# Design review: a minibinder against a DUF4936 family protein

The target is a DUF4936 family protein from Betaproteobacteria.

Target sequence: MRELFIYYRIEVAGAASALAAAQAFQQRLRDRHPGLTARLLRRPDDPTAHANDTQTWMEIYSFDDAGICAALQADIESEAAALATFMRGTRHTEVFVPCAS

Starting minibinder: NDEEEKKELAQRLQVAMAYLARRGGPELKKEAKKQKKKIAKFSAKEARKARKRFKKLFAKEKLSKVNKLIAKAFLSNFNRFIRVLERLEKEKN

Modelled complex:
């Protein structure tokens, strides 16, 4: 069962708009793919950081017992283009499976 | 540095253009496809013209609340891109 862990940096100046965009596209994905779990998290603030002009966000996707197939992964990436104008750097995708399946 | 910032902003604009094209009408789709091909090689003058056209097209579109926020951020990033191009052209002269 493939799960996706996706992380990137969001510029703080646009974070509220980015959140609205991410919530909207994750809801569209849930509507199109019954059984999809989509989560959105961010790294807690680091008080030792020199500058806090970005946040690190993580999207986590799983799909019931079947896992995230290539077509669903492509749909996720198509929707996530909504965030490009708010991002700094690149979108990193990591694929994981349960250690015990 | 300005060359690295140019490349990053161009990538943001290209991806955002593709997104907005999928959500927009025929005129926006046509313009986004045209400019996506060219943006890596824009002069500052070409970038100013492209931004002006996108601004006019967004004003005519029936964008959702969220896509209006994305379009606003896109135009802001386009201004940042133009400023980077202007600096680079000034350095070459």
């Amino acid at each position: 069962m493939r799960e996706l862990f996706i992380y990137y940096r969001i510029e703080v100046a646009g974070a509220a708009s980015a959140l609205a965009a991410a919530q909207a596209f994750q809801q569209r994905l849930r509507d199109r793919h019954p059984g999809l779990t989509a989560r959105l998290l961010r790294r807690p603030d680091d008080p030792t950081a020199h500058a806090n002009d970005t946040q690190t966000w993580m999207e986590i996707y799983s799909f019931d017992d079947a896992g995230i197939c290539a077509a669903l992964q492509a749909d996720i990436e198509s929707e996530a283009a909504a965030l490009a104008t708010f991002m700094r750097g690149t979108r990193h995708t990591e694929v994981f499976v349960p250690c015990a399946s | 540095n300005d060359e690295e910032e140019k490349k990053e902003l161009a990538q943001r604009l290209q991806v955002a253009m593709a997104y907005l094209a999928r959500r927009g009408g025929p005129e926006l789709k046509k313009e986004a496809k045209k400019q996506k091909k060219k943006i890596a090689k824009f002069s500052a003058k070409e970038a100013r013209k492209a931004r002006k056209r996108f601004k006019k097209l967004f004003a005519k579109e029936k964008l959702s609340k969220v896509n209006k926020l994305i379009a606003k951020a896109f135009l802001s990033n386009f201004n940042r891109f133009i400023r980077v191009l202007e600096r680079l052209e000034k350095e070459k002269n």

All structures and binding effects described here are computed predictions, not laboratory measurements.

## Helix 4 and the edges of the interface

Step 1 makes two mutations in binder helix 4, L69A/I70E. Leu69 rests against target Ser17, and Ile70 against target Ala21, Ala82 and Phe86. Put simply, the pair is predicted to make the binder stick far less tightly, and no reliable bound arrangement emerges. A carboxylate would plausibly be costly on that nonpolar patch, but this step cannot separate the two mutations. The starting sequence remains the working design.

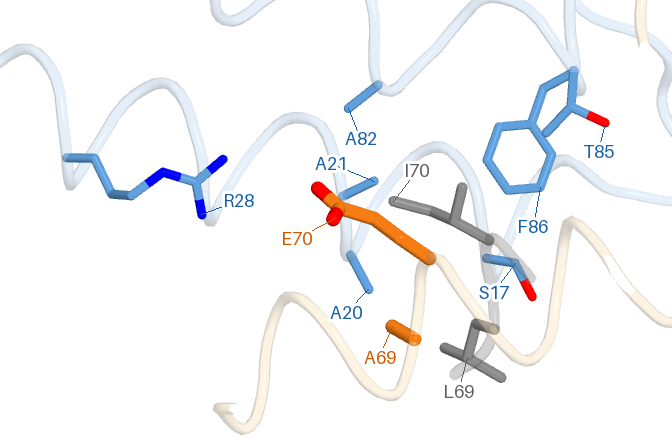
L69A/I70E near target Ser17, Ala21, Ala82 and Phe86, with old side chains in gray, new ones in orange and target residues in blue. In every panel, a dashed line is a polar contact in that particular model; the text goes by what most predictions agree on, which may be fewer bonds.

Step 2, V66A, trims a binder valine that lies against target Ala20, Ala21 and Ala24. The mutation appears highly detrimental to predicted binding and is dropped. The variant cannot be placed on the target with confidence. Since the target's alanines barely project from their helix, the binder probably has to supply the bulk that closes the gap.

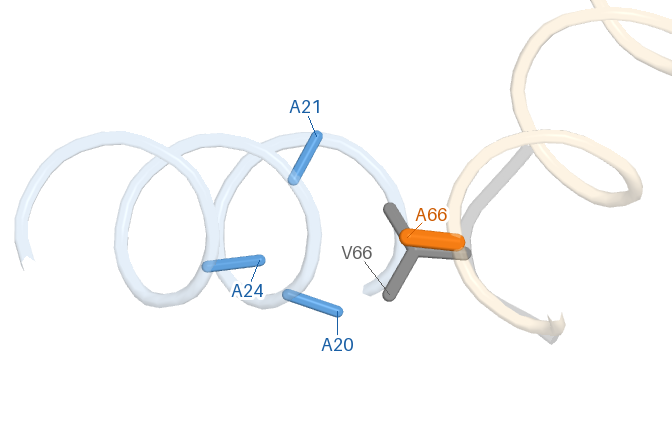
V66A with target Ala20, Ala21 and Ala24.

Step 3, R80N, replaces the binder arginine on helix 4 that forms a salt bridge with target Glu11. The variant's modelled engagement with the target fades sharply, so Arg80 stays. There is no dependable complex to inspect, but asparagine is shorter and uncharged, making loss of the salt bridge a likely cause.

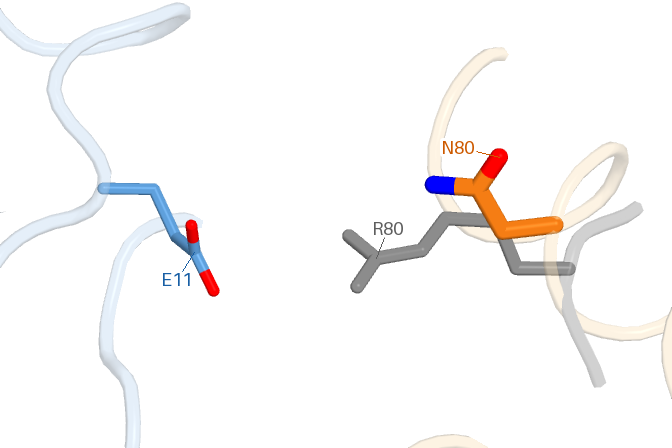
R80N with target Glu11.

Step 4 is R23N/V66T. Binder Arg23, on helix 1, pairs with target Glu79 while sitting near the like charge of target Arg28, and binder Val66 covers the target's alanine patch. The combination seems to hurt predicted binding badly and is discarded. Its placement is uncertain. Any relief from repulsion may be outweighed by losing the salt bridge, putting a hydroxyl on a nonpolar surface, or both.

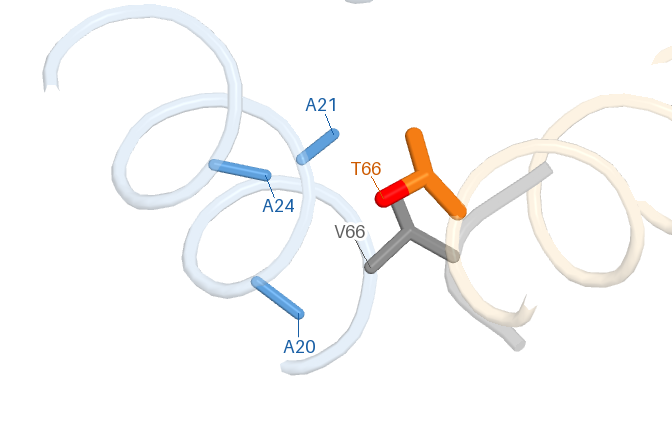
V66T, overlaid on the earlier design's pose, with target Ala20, Ala21 and Ala24.

Step 5, V66T/L69A, alters the binder's contacts with the alanine patch and with target Ser17. The computed call on binding is strongly unfavorable, and neither mutation is kept. Thr66 holds on to target Ala21 alone, Ala69 only grazes target Ser17 and Phe86, and binder Tyr19 loses its hydrogen bond to target Arg28. Thinner nonpolar packing probably explains the drop, though each mutation's share is unresolved.

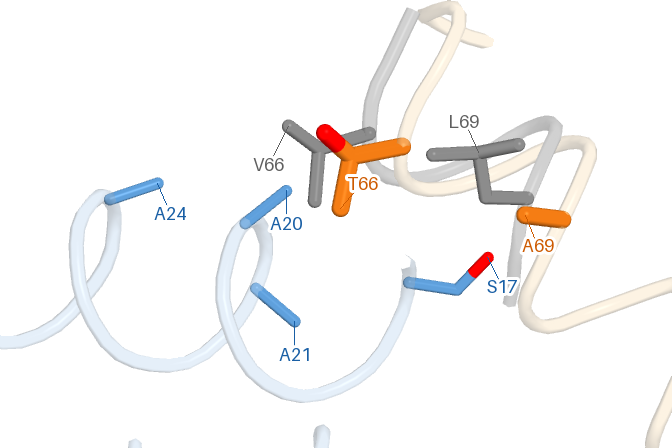
V66T/L69A with target Ser17, Ala20, Ala21 and Ala24.

Step 6, F81Y, adds a hydroxyl to a binder phenylalanine on helix 4 that has no persistent contact with the target. The binder is predicted to stick more tightly, and F81Y enters the working design. Tyr81 makes no lasting target contact either, so the contacts do not explain the gain.

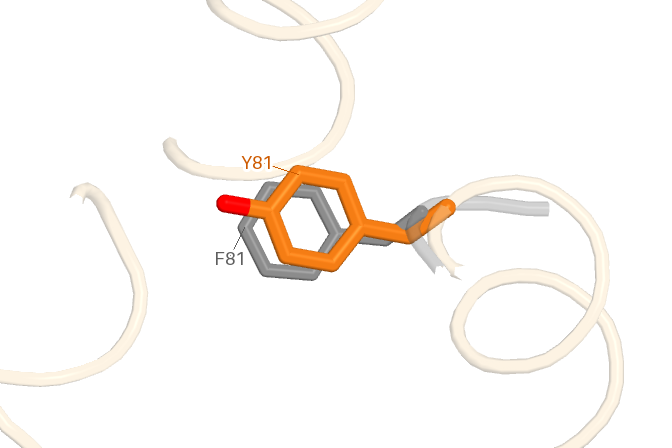
F81Y, with no target residue near enough to draw.

## Helix 1 beside the target loop

Step 7, V15R, puts a long, charged side chain where binder Val15 sits against target Ala81 and Ala84. It appears beneficial to predicted binding and is carried forward with F81Y. Arg15 brushes target Ala84, Gly89 and Thr90, and binder Arg12 now lies against target Thr85. Meanwhile, binder Tyr19 loses its hydrogen bond to target Arg28, binder Ile70 its packing with target Ala21, and binder Ala73 its backbone hydrogen bond to target Thr85. Longer reach toward the loop may help, but these mixed changes offer no clear explanation.

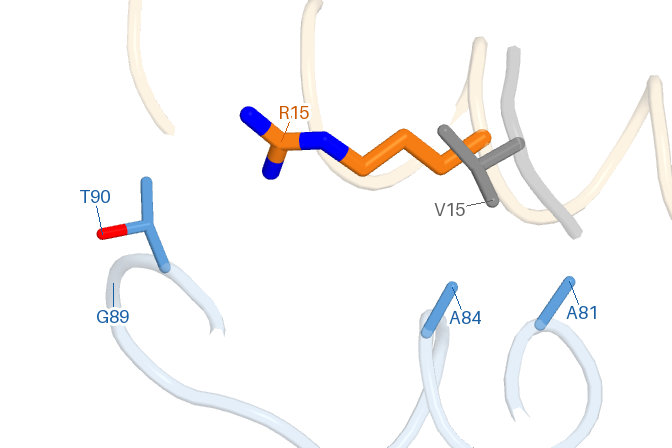
V15R with target Ala81, Ala84, Gly89 and Thr90.

Step 8 is R12L. Binder Arg12 forms a salt bridge with target Glu11, hydrogen bonds to the backbone of target Met87 and touches target Thr85, all close to the positive charge of target Arg88. Predicted engagement falls steeply, and the mutation is rejected. Leu12 meets target Ala84 and Thr85, but the polar links disappear, as does the hydrogen bond from binder Glu8 to target Gly89. New contacts from binder Arg22, Arg23 and Ile70 do not compensate, suggesting that the polar network matters more than the added packing.

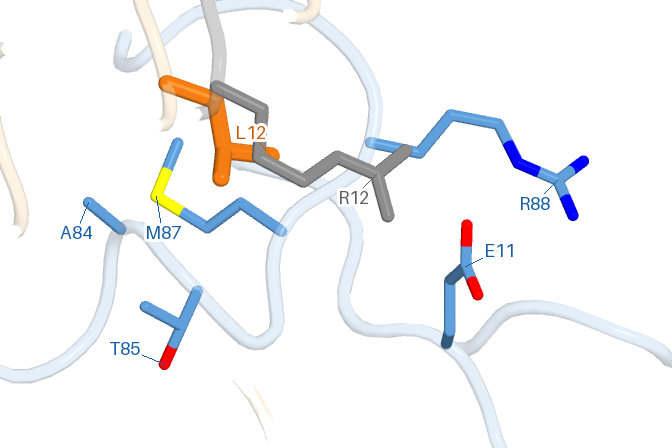
R12L with target Glu11, Ala84, Thr85, Met87 and Arg88.

## The periphery and the nonpolar patch

Step 9 combines Q11E/L69A. Binder Gln11, on helix 1, has no regular partner on the target, while binder Leu69 touches target Ser17. The pair seems not to matter for predicted binding and is not adopted. The new glutamate finds no partner, Ala69 skims target Ser17 and Phe86, and binder Arg15 gains a hydrogen bond to the backbone of target Gly89. This hints that V66T drives the loss in step 5, although the surrounding sequence differs.

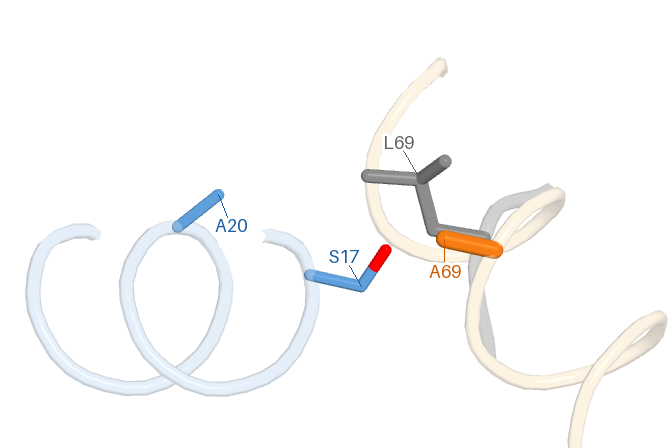
L69A with target Ser17 and Ala20.

Step 10, E91K, reverses a charge near the end of binder helix 4, where Glu91 makes no sustained target contact. The computed verdict on binding is neutral, and the working design is unchanged. Lys91 also stays clear of the target, which probably explains why its charge matters little.

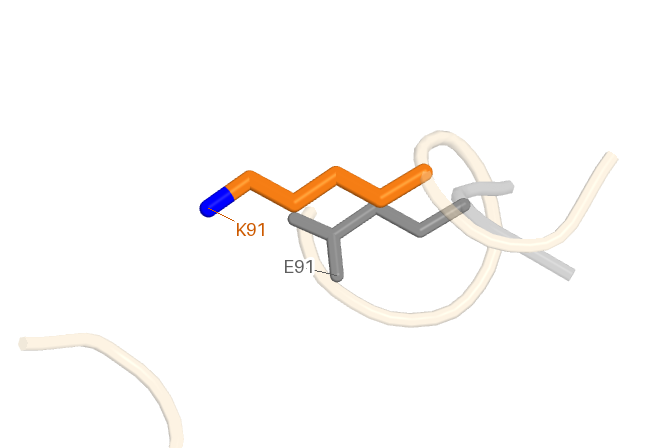
E91K, with no target residue within drawing range.

Step 11, A73L, enlarges a binder alanine on helix 4 that nestles against target Thr85 and Phe86. In short, the binder is expected to hold far less tightly, and Ala73 is retained. No trustworthy bound structure results. Leucine may be too large for this close approach and hold the surfaces apart.

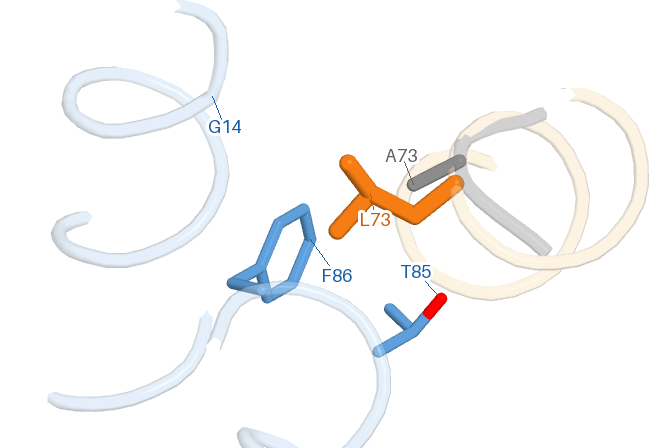
A73L, overlaid on the earlier design's pose, with target Gly14, Thr85 and Phe86.

Step 12, V66F, places an aromatic ring at binder position 66, where the valine now contacts only target Ala21. It appears very damaging to modelled binding and is set aside. Phe66 reaches target Ala21 and Ala82, and binder Arg15 hydrogen bonds to the backbone of target Gly89, so lost contacts do not account for the result. Together with the alanine and threonine variants, it suggests a site that needs both valine's size and its nonpolar character.

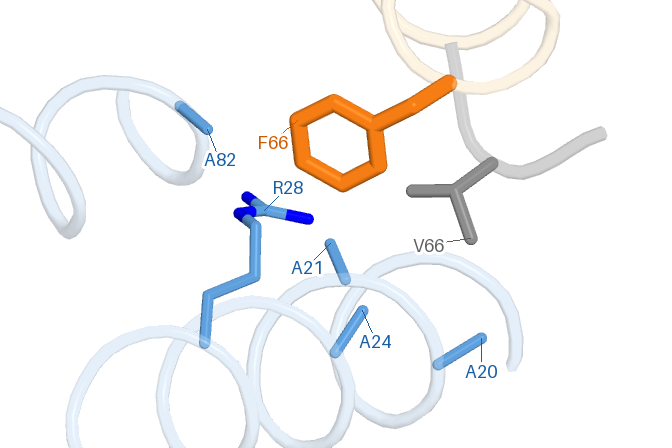
V66F with target Ala20, Ala21, Ala24, Arg28 and Ala82.

## Along the binding face of helix 1

Step 13, R15K, exchanges one positive side chain for another where binder Arg15 lightly contacts target Ala84, Gly89 and Thr90. Predicted engagement remains about steady, and the working design keeps arginine. Lys15 settles against target Ala84. Either long, positive residue seems to serve, so the gain in step 7 probably does not require arginine's guanidinium group.

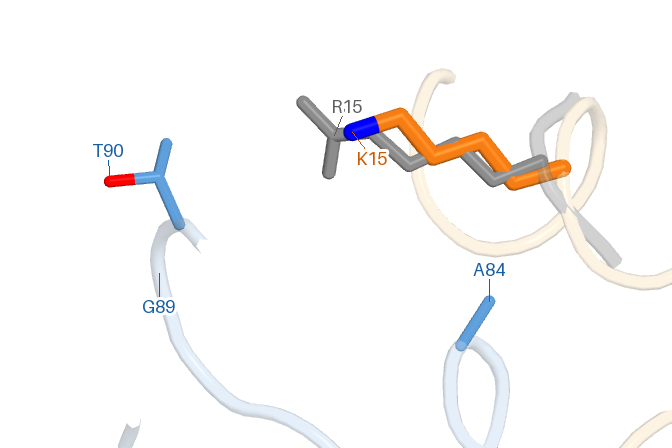
R15K with target Ala84, Gly89 and Thr90.

Step 14, E8D, shortens the binder glutamate that hydrogen bonds to the backbone of target Gly89. It seems to hurt computed binding, so Glu8 stays. Asp8 preserves the hydrogen bond, but binder Arg12 no longer rests on target Thr85. Making the same bond with a shorter side chain may shift helix 1 at the expense of nearby packing.

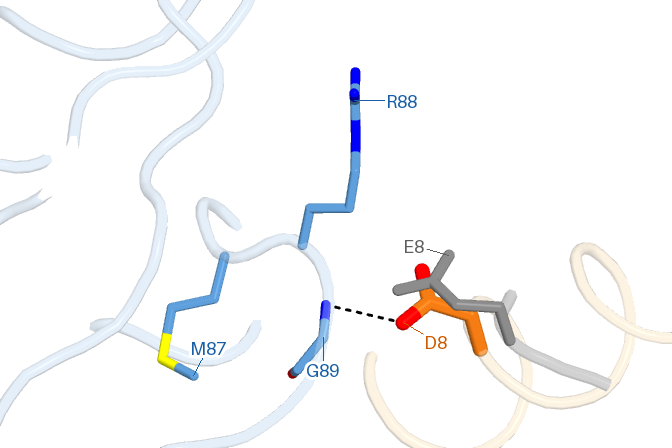
E8D with target Met87, Arg88 and Gly89.

Step 15, Y19L, removes the binder ring that covers target Ala81 and Ala82. The prediction for binding is strongly unfavorable, and Tyr19 is kept. The variant has no well-defined position on the target. Leucine is also hydrophobic, so tyrosine's broad, flat shape and longer reach may be what this shallow surface needs.

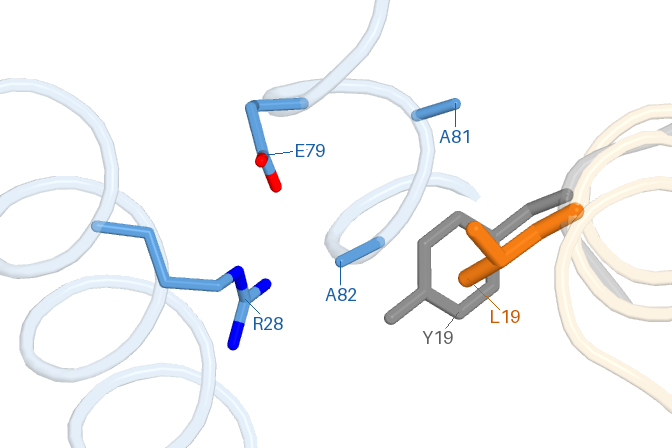
Y19L with target Arg28, Glu79, Ala81 and Ala82.

## Around target Thr85 and Phe86

Step 16 is L20W/A73T. Binder Leu20, on helix 1, has no consistent target contact, while binder Ala73 sits against target Thr85 and Phe86. Put simply, the pair is predicted to tighten binding, and both mutations join the working design.

Thr73 keeps the same partners, and Trp20 gains none. Binder Arg15 acquires a hydrogen bond to the backbone of target Gly89, and binder Arg23 is no longer close to target Arg28. Compact threonine may fit where leucine does not, and the changes along helix 1 could also contribute. Neither mutation is tested alone, so the credit belongs to the pair.

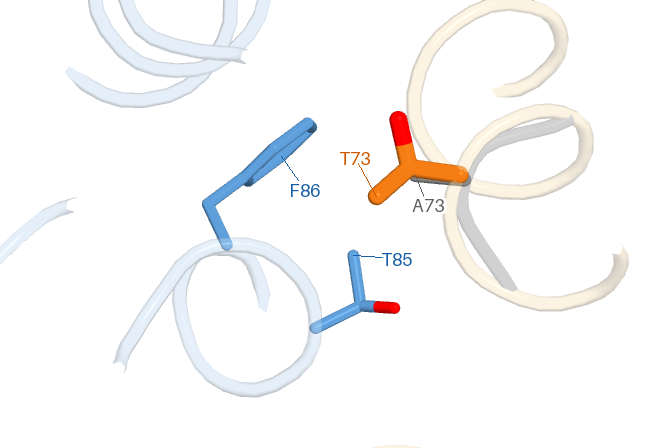
A73T with target Thr85 and Phe86.

Step 17, F74H, changes a binder residue whose backbone hydrogen bonds to target Thr85. It appears inconsequential for predicted binding and is not carried forward. His74 makes the same bond, consistent with a main-chain contact that depends little on which ring is attached.

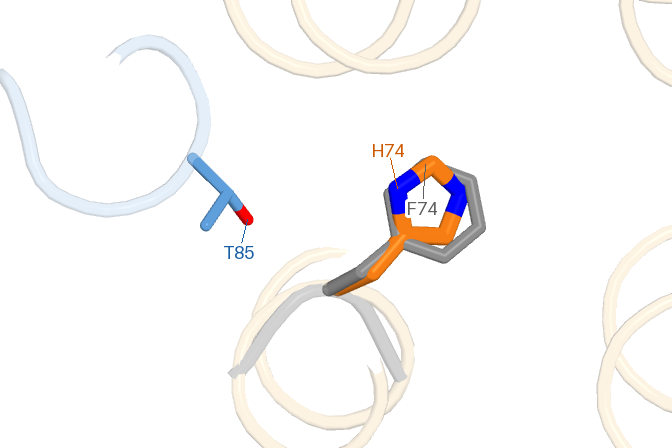
F74H with target Thr85.

Step 18, I70L, swaps binder Ile70 for its isomer at the contact with target Ala21, Ala82 and Phe86. The variant's modelled engagement weakens greatly, and Ile70 remains. No convincing complex is found. Because size and hydrophobicity hardly change, the likely issue is shape: leucine branches one carbon farther from the backbone and may fit this patch poorly.

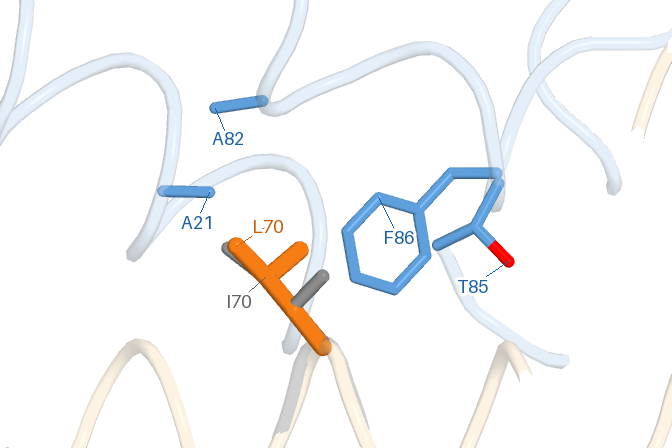
I70L, overlaid on the earlier design's pose, with target Ala21, Ala82, Thr85 and Phe86.

## The interface as a whole

The best design is the working design from step 16. It carries V15R/L20W/A73T/F81Y and is predicted to bind far better than the start, with a confidently modelled interface.

Final sequence: NDEEEKKELAQRLQRAMAYWARRGGPELKKEAKKQKKKIAKFSAKEARKARKRFKKLFAKEKLSKVNKLIAKTFLSNFNRYIRVLERLEKEKN

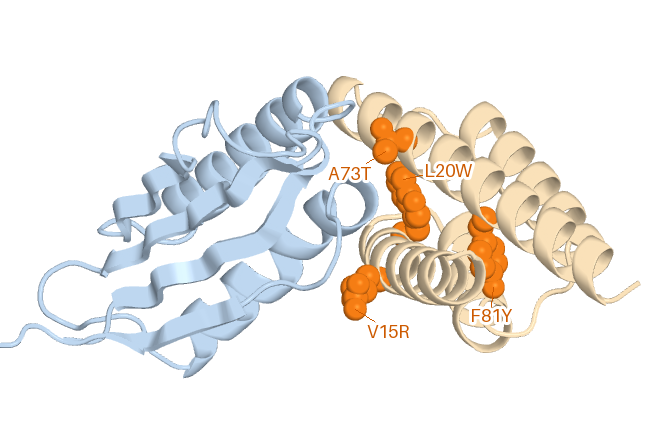
The final complex, with the target in pale blue, the binder in pale orange and the V15R/L20W/A73T/F81Y side chains as orange spheres.

The predictions favor closely fitted hydrophobic side chains over the target's alanine-rich helices: valine at binder position 66, isoleucine at 70 and tyrosine at 19. Binder position 73, facing target Thr85 and Phe86, suits a compact residue, with threonine doing best when accompanied by Trp20. Binder Asn77 and the backbone of position 74 hydrogen bond to target Thr85, though Asn77 is never varied.

Around this packing, the predictions favor binder Arg12 and Arg80 opposite target Glu11, the full length of binder Glu8 at the target loop, and a long, positive residue at binder position 15. Binder Arg23 pairs with target Glu79, but its own contribution is not isolated. Tyrosine is preferred at binder position 81 without an evident contact, while positions 11, 69, 74 and 91 look tolerant of the substitutions tried.

The changes to avoid in the binder, on these predictions, are shorter, neutral replacements for Arg12 or Arg80, a smaller, larger or probably more polar residue at 66, leucine at 19, 70 or 73, and aspartate at 8. On this target, even a conservative swap can cost much of the predicted binding.